The target is a YCII-related domain-containing protein from Alphaproteobacteria, and the sequence here may be a single domain of it. The binding site combines a helical face, rich in alanine and methionine, with nearby strands and loops, one of them a run of glycines.

Target sequence: MAMKTFLALYMGSDTPMDPSSLSDETKTKGMAAWGQWMADHAAAVVDGGGPLGKTKKTGADGVSDIRNRVAGYVIVRAESHEAAAAMFENHPHFAIFPGDSVEIMERLPVPGQG

The binder is a 126-residue nanobody (VHH) with this starting sequence: QVQLVESGGGLVQPGGSLRLSCAASGSISGIYVVGWYRQAPGKQRELVAHISNRGTTGYADSVKGRFTISRDNAKNTVYLQMNSLKPEDTAVYYCNELGGWIRDWLNGNGGGGRSWGQGTQVTVSS

Backbone model:
């Protein structure tokens, strides 16, 4: 089966997470769990991702500042959308850190691209 | 805080080989996945190879079959063996923890700081 590429977005809560509000125990457990997640899925990772900053929206009426709760991302390969979503079950983003969820979308092929 | 330092770059002819080293300042046991990245002038930095603490590897399509990543935990070093080098492999090469931005974020850098080394220049020209 051909592998498909997925964009996974780390979704935050209504309030941006502040690392200074986390206990040392939470930071230690979360960092270890995140590292372990990366190691467990190393063969599937295309882009290790990173945090994302504030959002500007450029639309027909010009540029404005908005908030869409996207806090970070990672890009992975999987055989199916279901398989990609399963990779993030119990992910430390929401299981240890106070993140909300991970939203996973296929990066669809662009026609004519090799 | 473990730092990663790149070395082994140089000038080679097309078809040549180089071995890059990514040396850790201490134990690499806490660095779960190490990646080699490259950045050519005017281009974005790209991941070319990575290796987990359990030896699982991954490669960008552009280097598969030509590059081999390996990890020597006793020497706290990750290597990138680059064979059959081409002019398009010319870049500054960096090593870093894959997903390591979480460490910077937890340490109060807001996740915007980058713990990148100087890199090592690889130049492939005839």
């Amino acid at each position: 089966m051909a592998m498909k590429t997925f964009l996974a977005l780390y979704m935050g809560s209504d309030t941006p997470m502040d690392p200074s509000s986390l206990s040392d125990e939470t930071k230690t457990k979360g960092m270890a769990a995140w590292g372990q997640w990366m190691a467990d899925h190393a063969a599937a990772v295309v882009d290790g991702g990173g945090p994302l900053g504030k959002t500007k929206k450029t639309g027909a009426d010009g540029v404005s500042d908005i908030r869409n709760r996207v806090a970070g991302y990672v890009i992975v390969r999987a055989e199916s959308h279901e398989a990609a979503a399963a990779m993030f079950e119990n992910h430390p983003h929401f299981a240890i850190f106070p993140g909300d969820s991970v939203e996973i979308m296929e990066r669809l092929p662009v026609p004519g691209q090799g | 805080q473990v730092q990663l330092v790149e070395s082994g770059g140089g000038l080679v002819q097309p078809g040549g080989s180089l071995r890059l080293s990514c040396a850790a300042s201490g134990s690499i046991s806490g660095i779960y996945v190490v990646g080699w990245y490259r950045q050519a002038p005017g281009k974005q930095r790209e991941l070319v190879a990575h290796i987990s603490n359990r030896g699982t590897t991954g490669y960008a399509d552009s280097v598969k079959g030509r590059f081999t990543i390996s990890r020597d935990n006793a020497k706290n070093t990750v290597y990138l063996q680059m064979n059959s080098l081409k002019p398009e492999d010319t870049a500054v090469y960096y090593c870093n923890e894959l997903g390591g931005w979480i460490r910077d974020w937890l340490n109060g850098n807001g996740g915007g700081g980058r713990s990148w080394g100087q890199g090592t220049q690889v130049t492939v020209s005839s």

All structures and binding outcomes here are computational estimates, and none has been measured. Residues are numbered sequentially along each chain, without an antibody numbering scheme. Every mutation is in the binder, and each variant is made from and compared with the parent sequence, the best design up to that point.

## Variant 1

Are V34I, W101F and I102L tolerated without loss of affinity?

Prediction: No, much of the modelled affinity is lost.

In the parent, CDR3 residue W101 lies against target Y10, W34, G49, G50 and P51 and hydrogen-bonds to the G49 backbone. I102 meets target W34 and F97, while binder V34 makes no lasting contact. The variant has no reliable bound model. Phenylalanine lacks tryptophan's ring NH and some of its surface, which may contribute.

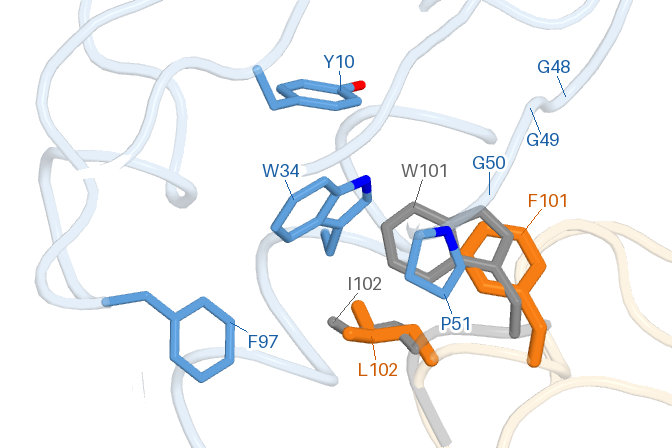
W101F and I102L near target Y10, W34 and F97, with old side chains gray, new ones orange and target residues blue. In every panel, a dashed line is a polar contact in that particular model; the discussion ignores those that don't recur across predictions.

## Variant 2

Does G99K leave binding better or worse?

Prediction: Much worse.

G99 in CDR3 only grazes target M38 and G48, yet lysine here leaves no convincing complex. There may be no room for a side chain, or the loop may need glycine's flexibility.

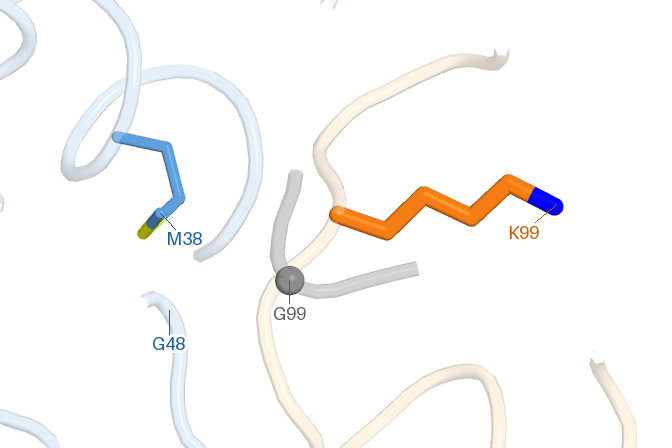
G99K beside target M38 and G48.

## Variant 3

Is the variant with R54K, L98P and G99T a stronger binder?

Prediction: No, far weaker.

The parent's R54, in CDR2, forms a salt bridge with target D40, and L98 rests on target M38, V45 and G48. The variant's placement is uncertain. Lysine keeps the charge, but proline and threonine together could distort the base of CDR3.

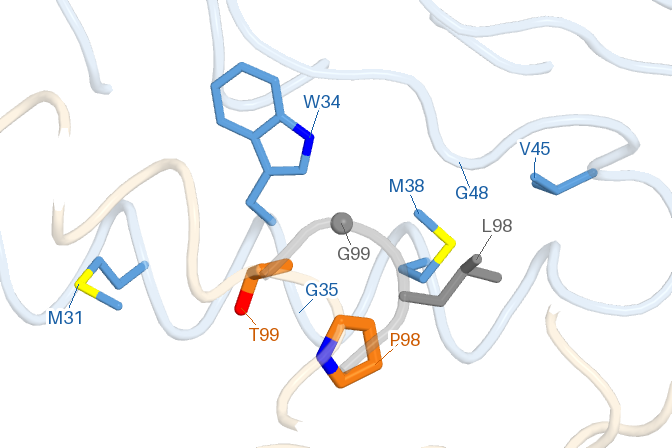
L98P and G99T near target M38, V45 and G48.

## Variant 4

Do V33L, R54K and W101F improve, impair or maintain binding?

Prediction: They likely impair it severely.

V33 in CDR1 sits against target M38 and A39, where leucine may be too long. The other mutations alter the salt-bridging arginine and again remove the tryptophan. No dependable complex emerges, and the three effects cannot be separated.

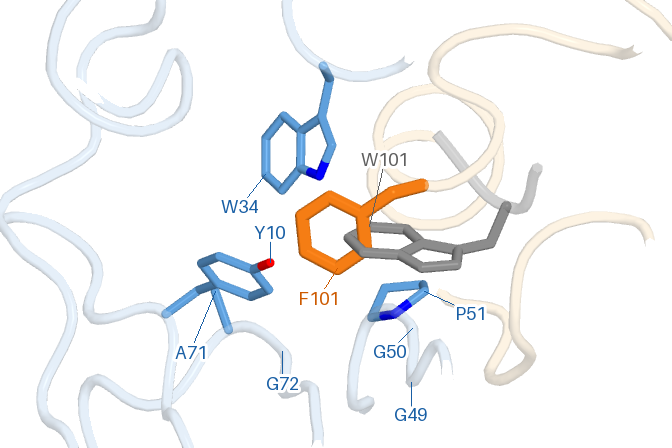
W101F among target Y10, W34, G49, G50 and P51.

## Variant 5

What effect do V33Y, T56V and W101M have on affinity?

Prediction: Affinity decreases sharply.

T56 in CDR2 lies on target A42 and A43, and valine is similar in shape. The other changes are more drastic, adding a ring at 33 and removing the broad, flat indole at 101. Either might explain why the model cannot place this binder confidently.

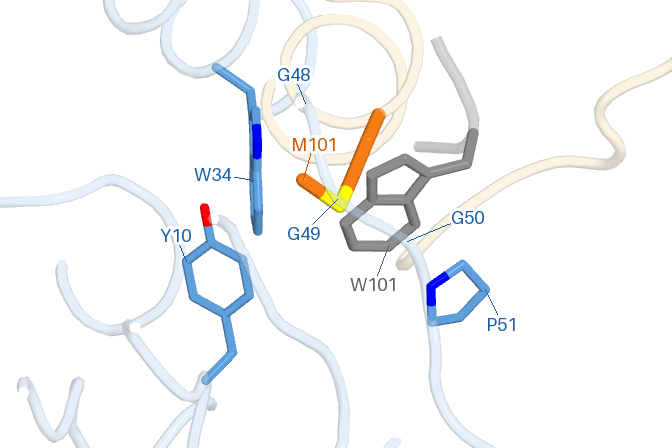
W101M overlaid on the parent pose near target Y10, W34 and P51.

## Variant 6

Can the binder take V33Y, S52A and G111I without losing affinity?

Prediction: No, the expected loss is large.

V33 and CDR2 residue S52 both contact target A39, while G111 in CDR3 brushes target P51. No trustworthy binding arrangement remains. Crowding by tyrosine or isoleucine is plausible, as is a cost from losing the serine hydroxyl.

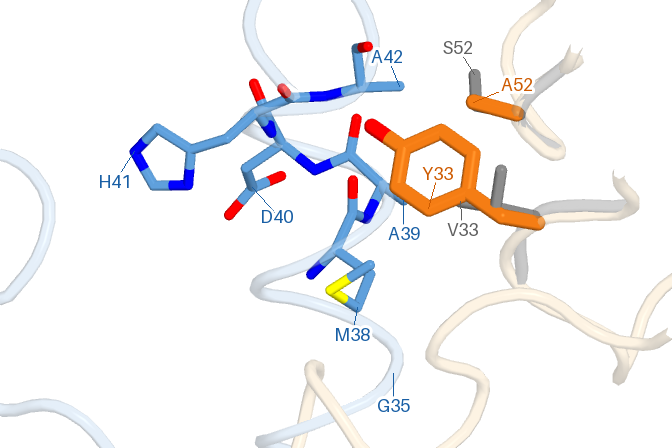
V33Y and S52A overlaid on the parent pose near target M38, A39 and A42.

## Variant 7

Is binding better or worse with Y32F, W101Y and R103Y?

Prediction: Considerably worse.

Y32 in CDR1 covers target G35, Q36 and A39, and R103 in CDR3 leans on target M31. The variant lacks a reliable pose. Tyrosine at 101 can donate a hydrogen bond, but from a different position than tryptophan, so it may fit poorly.

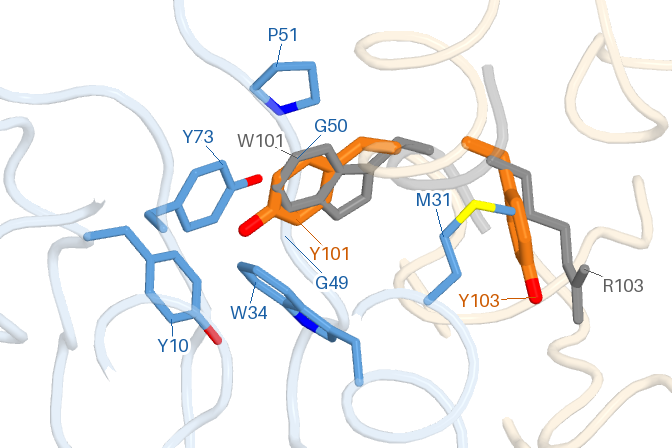
W101Y and R103Y near target Y10, M31 and W34.

## Variant 8

Do W101L, I102Y and L106I make a stronger binder?

Prediction: No, a much weaker one.

These CDR3 residues form a hydrophobic cluster in the parent, with L106 reaching target K27, M31 and F97. Shrinking 101 while enlarging 102 may spoil the fit around target W34, though no firm complex is available to show this.

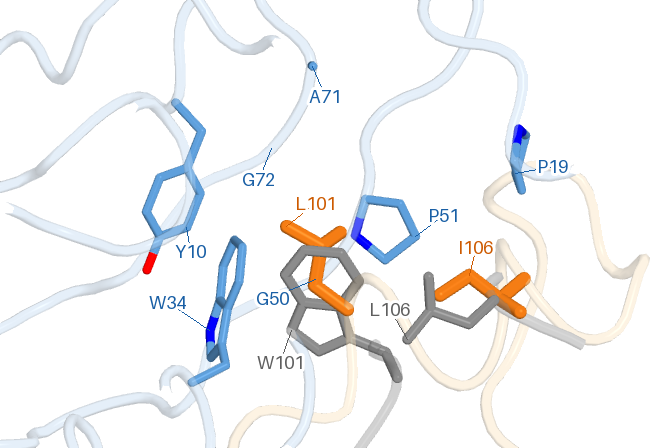
W101L and L106I overlaid on the parent pose near target Y10, P19 and W34.

## Variant 9

Does L106I alone improve, impair or maintain binding?

Prediction: It likely improves binding.

Isoleucine keeps leucine's contacts with target K27 and F97 but gives up M31, and binder W105 loses target P19. These contacts do not explain the gain; branching nearer the backbone might steady the loop. The result points to W101L or I102Y as the trouble in variant 8. L106I enters the parent sequence.

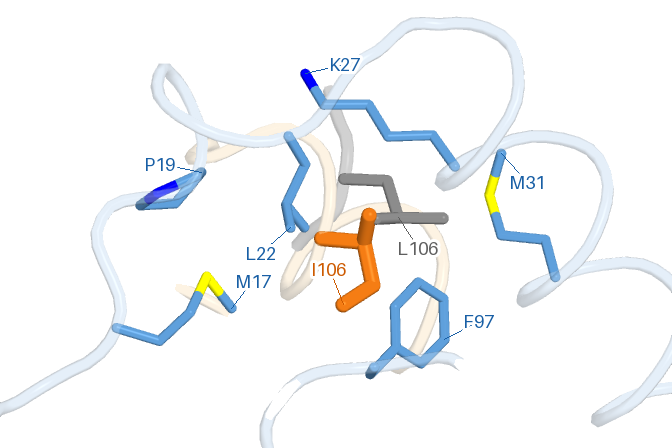
L106I near target K27, M31 and F97.

## Variant 10

How do G58Y, N107Q and N109D affect affinity?

Prediction: Affinity increases.

G58 in CDR2 has no stable contact, whereas tyrosine reaches target V46. Binder H50, already hydrogen-bonded to the backbone of target A42, gains a bond to that of V45. In CDR3, the light touch at 107 shifts from target K27 and M31 to P19 and M31, and 109 still has no steady partner. Covering the hydrophobic valine is a plausible benefit, though untested alone. All three mutations carry forward.

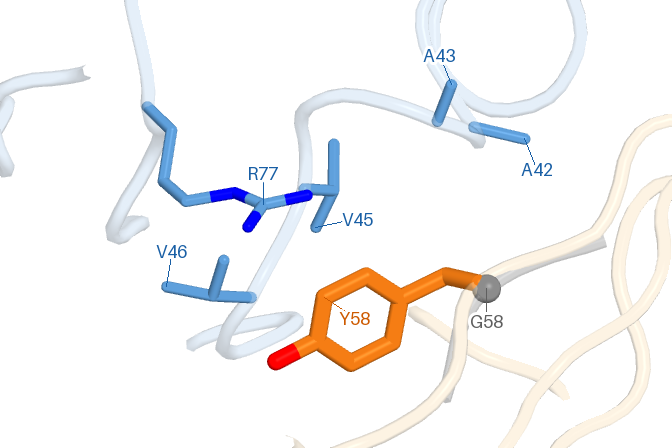
G58Y near target V45, V46 and R77.

## Variant 11

Are T56I, L98V and W105I tolerated without loss of affinity?

Prediction: Yes, and modelled affinity even improves.

I56 retains target A42 and A43, offering their methyl groups a wholly nonpolar partner. V98 keeps target M38 but lets go of V45 and G48. W105, which in this parent lies on target W34 and A71, becomes an isoleucine on P51, and binder W101 regains contact with W34. The smaller neighbours may let W101 settle better. All three join the parent sequence.

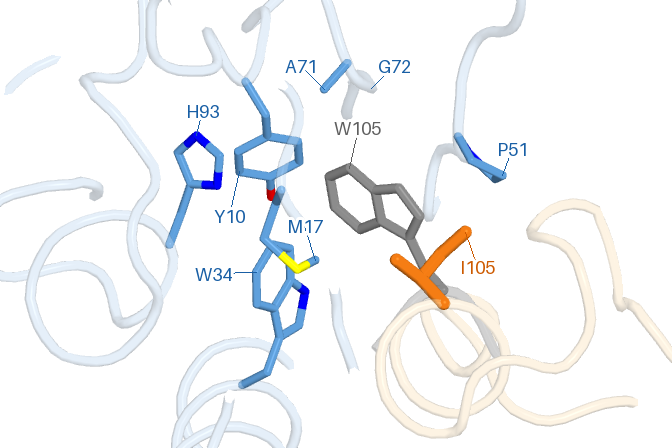
W105I near target W34, P51 and A71.

## Variant 12

Do V33I, S52D and I102V leave binding better or worse?

Prediction: Far worse.

V33 and S52 sit close against target A39, and I102 now rests on target W34. The variant cannot be positioned with confidence. Aspartate would put a charge on a nonpolar spot near target D40, while the other mutations add or remove a carbon at existing contacts.

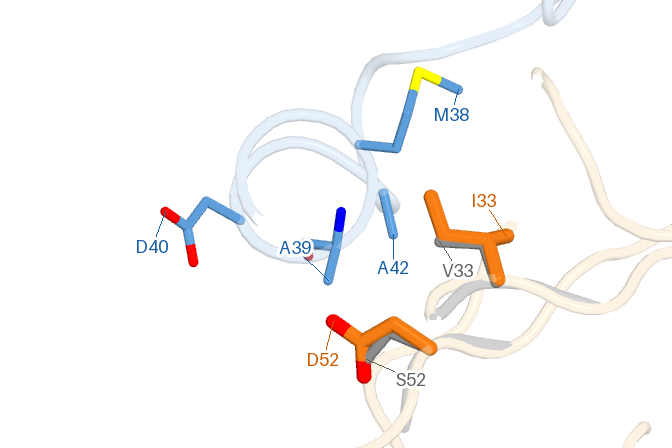
V33I and S52D overlaid on the parent pose near target M38, A39 and D40.

## Variant 13

Is the variant with Y32H, I105M and I106F a stronger binder?

Prediction: No, substantially weaker.

H32 keeps target G35 and A39 but loses Q36. M105 leaves target P51 and only skims P19, while F106 holds F97 and trades K27 and M31 for L22. Binder W101 also loses target W34, suggesting that the hydrophobic cluster fits less well.

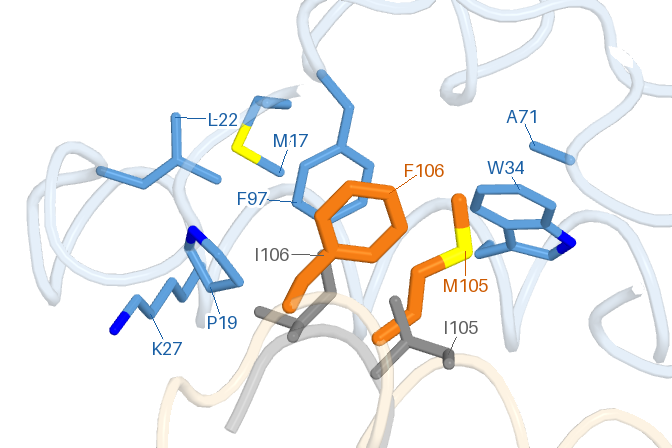
I106F and I105M near target P19, L22, K27 and F97.

## Variant 14

Do V33L, S52F and G111K improve, impair or maintain binding?

Prediction: They likely impair it greatly.

Each enlarges a residue close to the target: V33 on M38 and A39, S52 on A39, and G111 at the edge of P51. No credible complex results, perhaps because the added bulk holds the surfaces apart.

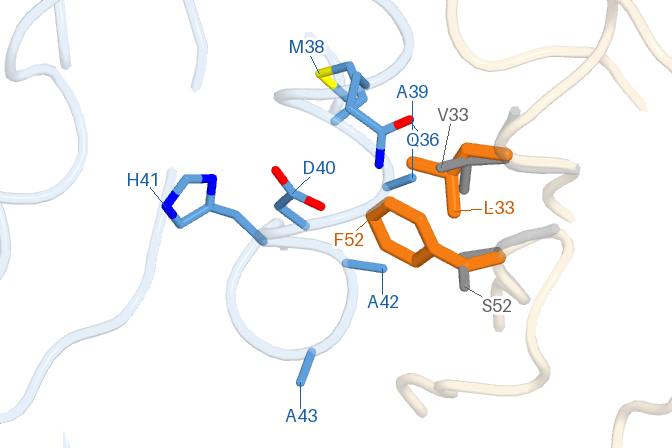
S52F and V33L overlaid on the parent pose near target M38, A39 and A42.

## Variant 15

What does S52Y alone do to affinity?

Prediction: Affinity falls steeply.

Serine fits against target A39, whereas tyrosine leaves the binder without a dependable pose. Both carry a hydroxyl, so the ring's size is the likely problem.

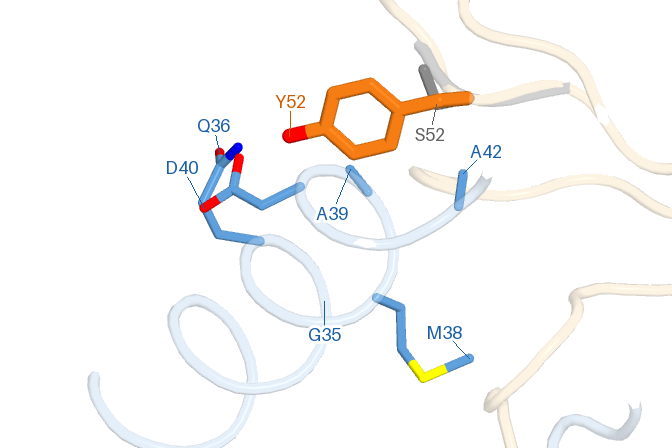
S52Y overlaid on the parent pose near target A39, D40 and A42.

## Variant 16

Is affinity preserved with W101P, I106L and G111Q?

Prediction: No, a large loss is expected.

W101 now hydrogen-bonds to the backbone of both target G48 and G49. Proline has no NH to donate and covers little surface. I106L also undoes an earlier gain, and G111Q adds bulk near target P51. The bound arrangement becomes uncertain.

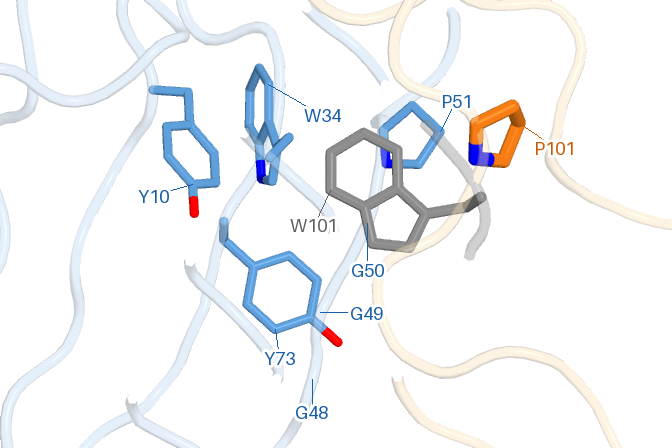
W101P near target Y10, W34, G48 and G49.

## Variant 17

Is binding better or worse with Y32T, I102W and G111V?

Prediction: Much worse.

T32 keeps target G35 and A39 but loses Q36, and V111 loses the slight touch on P51. W102 spreads from target W34 onto M31 and G35, and binder Y58 gains target R77. However, binder V33 loses target A39, W101 loses its bond to G49, and framework residue D61 loses a salt bridge with R77. The new contacts seem to come at the cost of the overall fit.

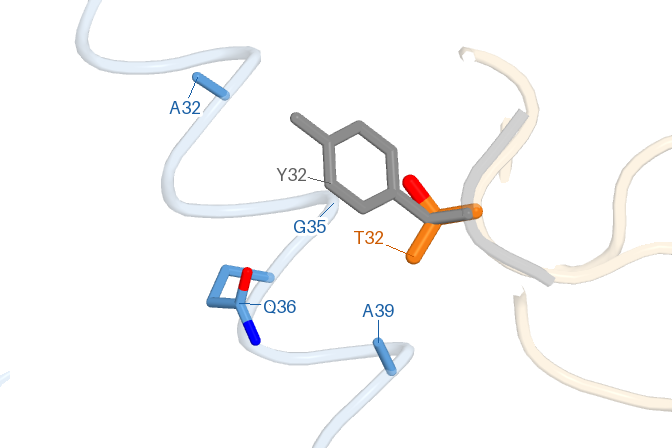
Y32T near target G35, Q36 and A39.

## Variant 18

Does G112Y make a stronger binder?

Prediction: No, a roughly equivalent one.

Neither glycine nor tyrosine at this CDR3 position contacts the target steadily, which probably explains why the ring matters so little. The parent keeps G112.

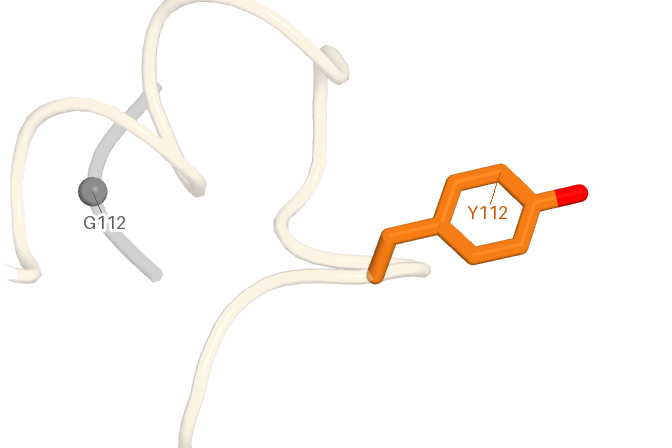
G112Y with the parent overlaid on the variant's pose and no target residue close enough to draw.

## Variant 19

Do H50R, I105Q and R114T improve, impair or maintain binding?

Prediction: They likely impair it severely.

H50 lies on target A42 and hydrogen-bonds to the A42 and V45 backbone. I105 covers target P51, and R114 in CDR3 grazes G49. No reliable complex is found. Arginine may be too long to reproduce histidine's bonds, and polar glutamine may suit P51 poorly.

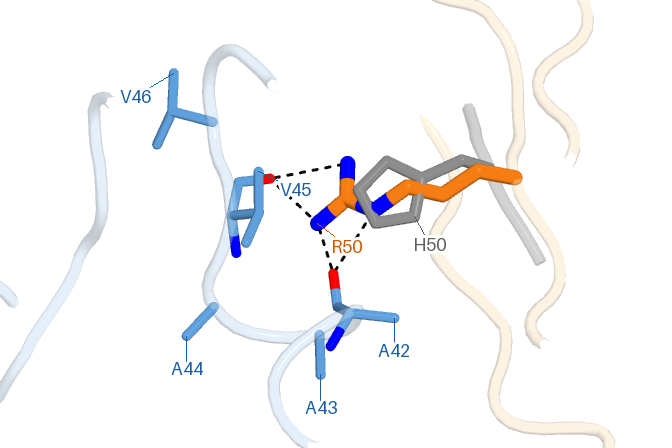
H50R near target A42 and V45.

## What the predictions favor

The best design is variant 11, which combines T56I, G58Y, L98V, W105I, L106I, N107Q and N109D. It is predicted to bind far better than the starting nanobody, with a confidently modelled interface.

Final sequence: QVQLVESGGGLVQPGGSLRLSCAASGSISGIYVVGWYRQAPGKQRELVAHISNRGITYYADSVKGRFTISRDNAKNTVYLQMNSLKPEDTAVYYCNEVGGWIRDIIQGDGGGGRSWGQGTQVTVSS

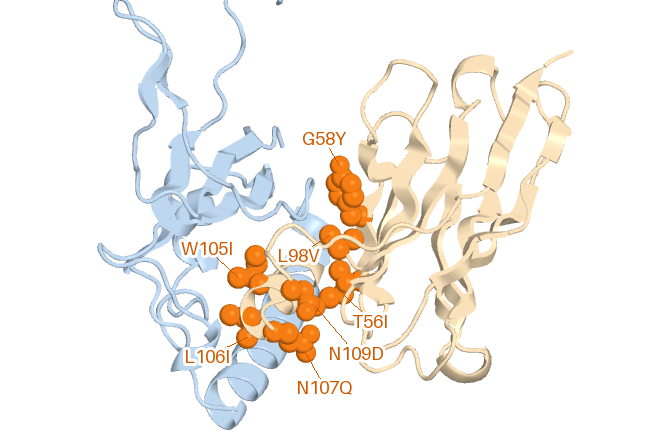
The final complex, with the target pale blue, the binder pale orange and side chains that differ from the start as orange spheres.

The predictions favor tryptophan at binder position 101, spanning target Y10, W34 and P51 and bonding to the backbone of G48 and G49. Every variant replacing it fares much worse, although each also carries other mutations. Around it, branched aliphatic side chains are favored: V98 on target M38, I102 on W34, I105 on P51, and I106 on K27, M31 and F97. Of the retained mutations, only L106I is shown to help alone.

Along the target helix, the favored arrangement has binder Y32 over G35, Q36 and A39, compact V33 and S52 against A39, and nonpolar I56 on A42 and A43. Beyond these, binder H50 bonds to the target backbone, Y58 covers V46 and D61 pairs with R77.

The clearest mutations to avoid are G99K and S52Y, each predicted to be very damaging alone. Larger residues at 33 and 111 also look unfavorable, though they appear only in combinations. Bulk at 112, where there is no steady contact, brings no predicted benefit.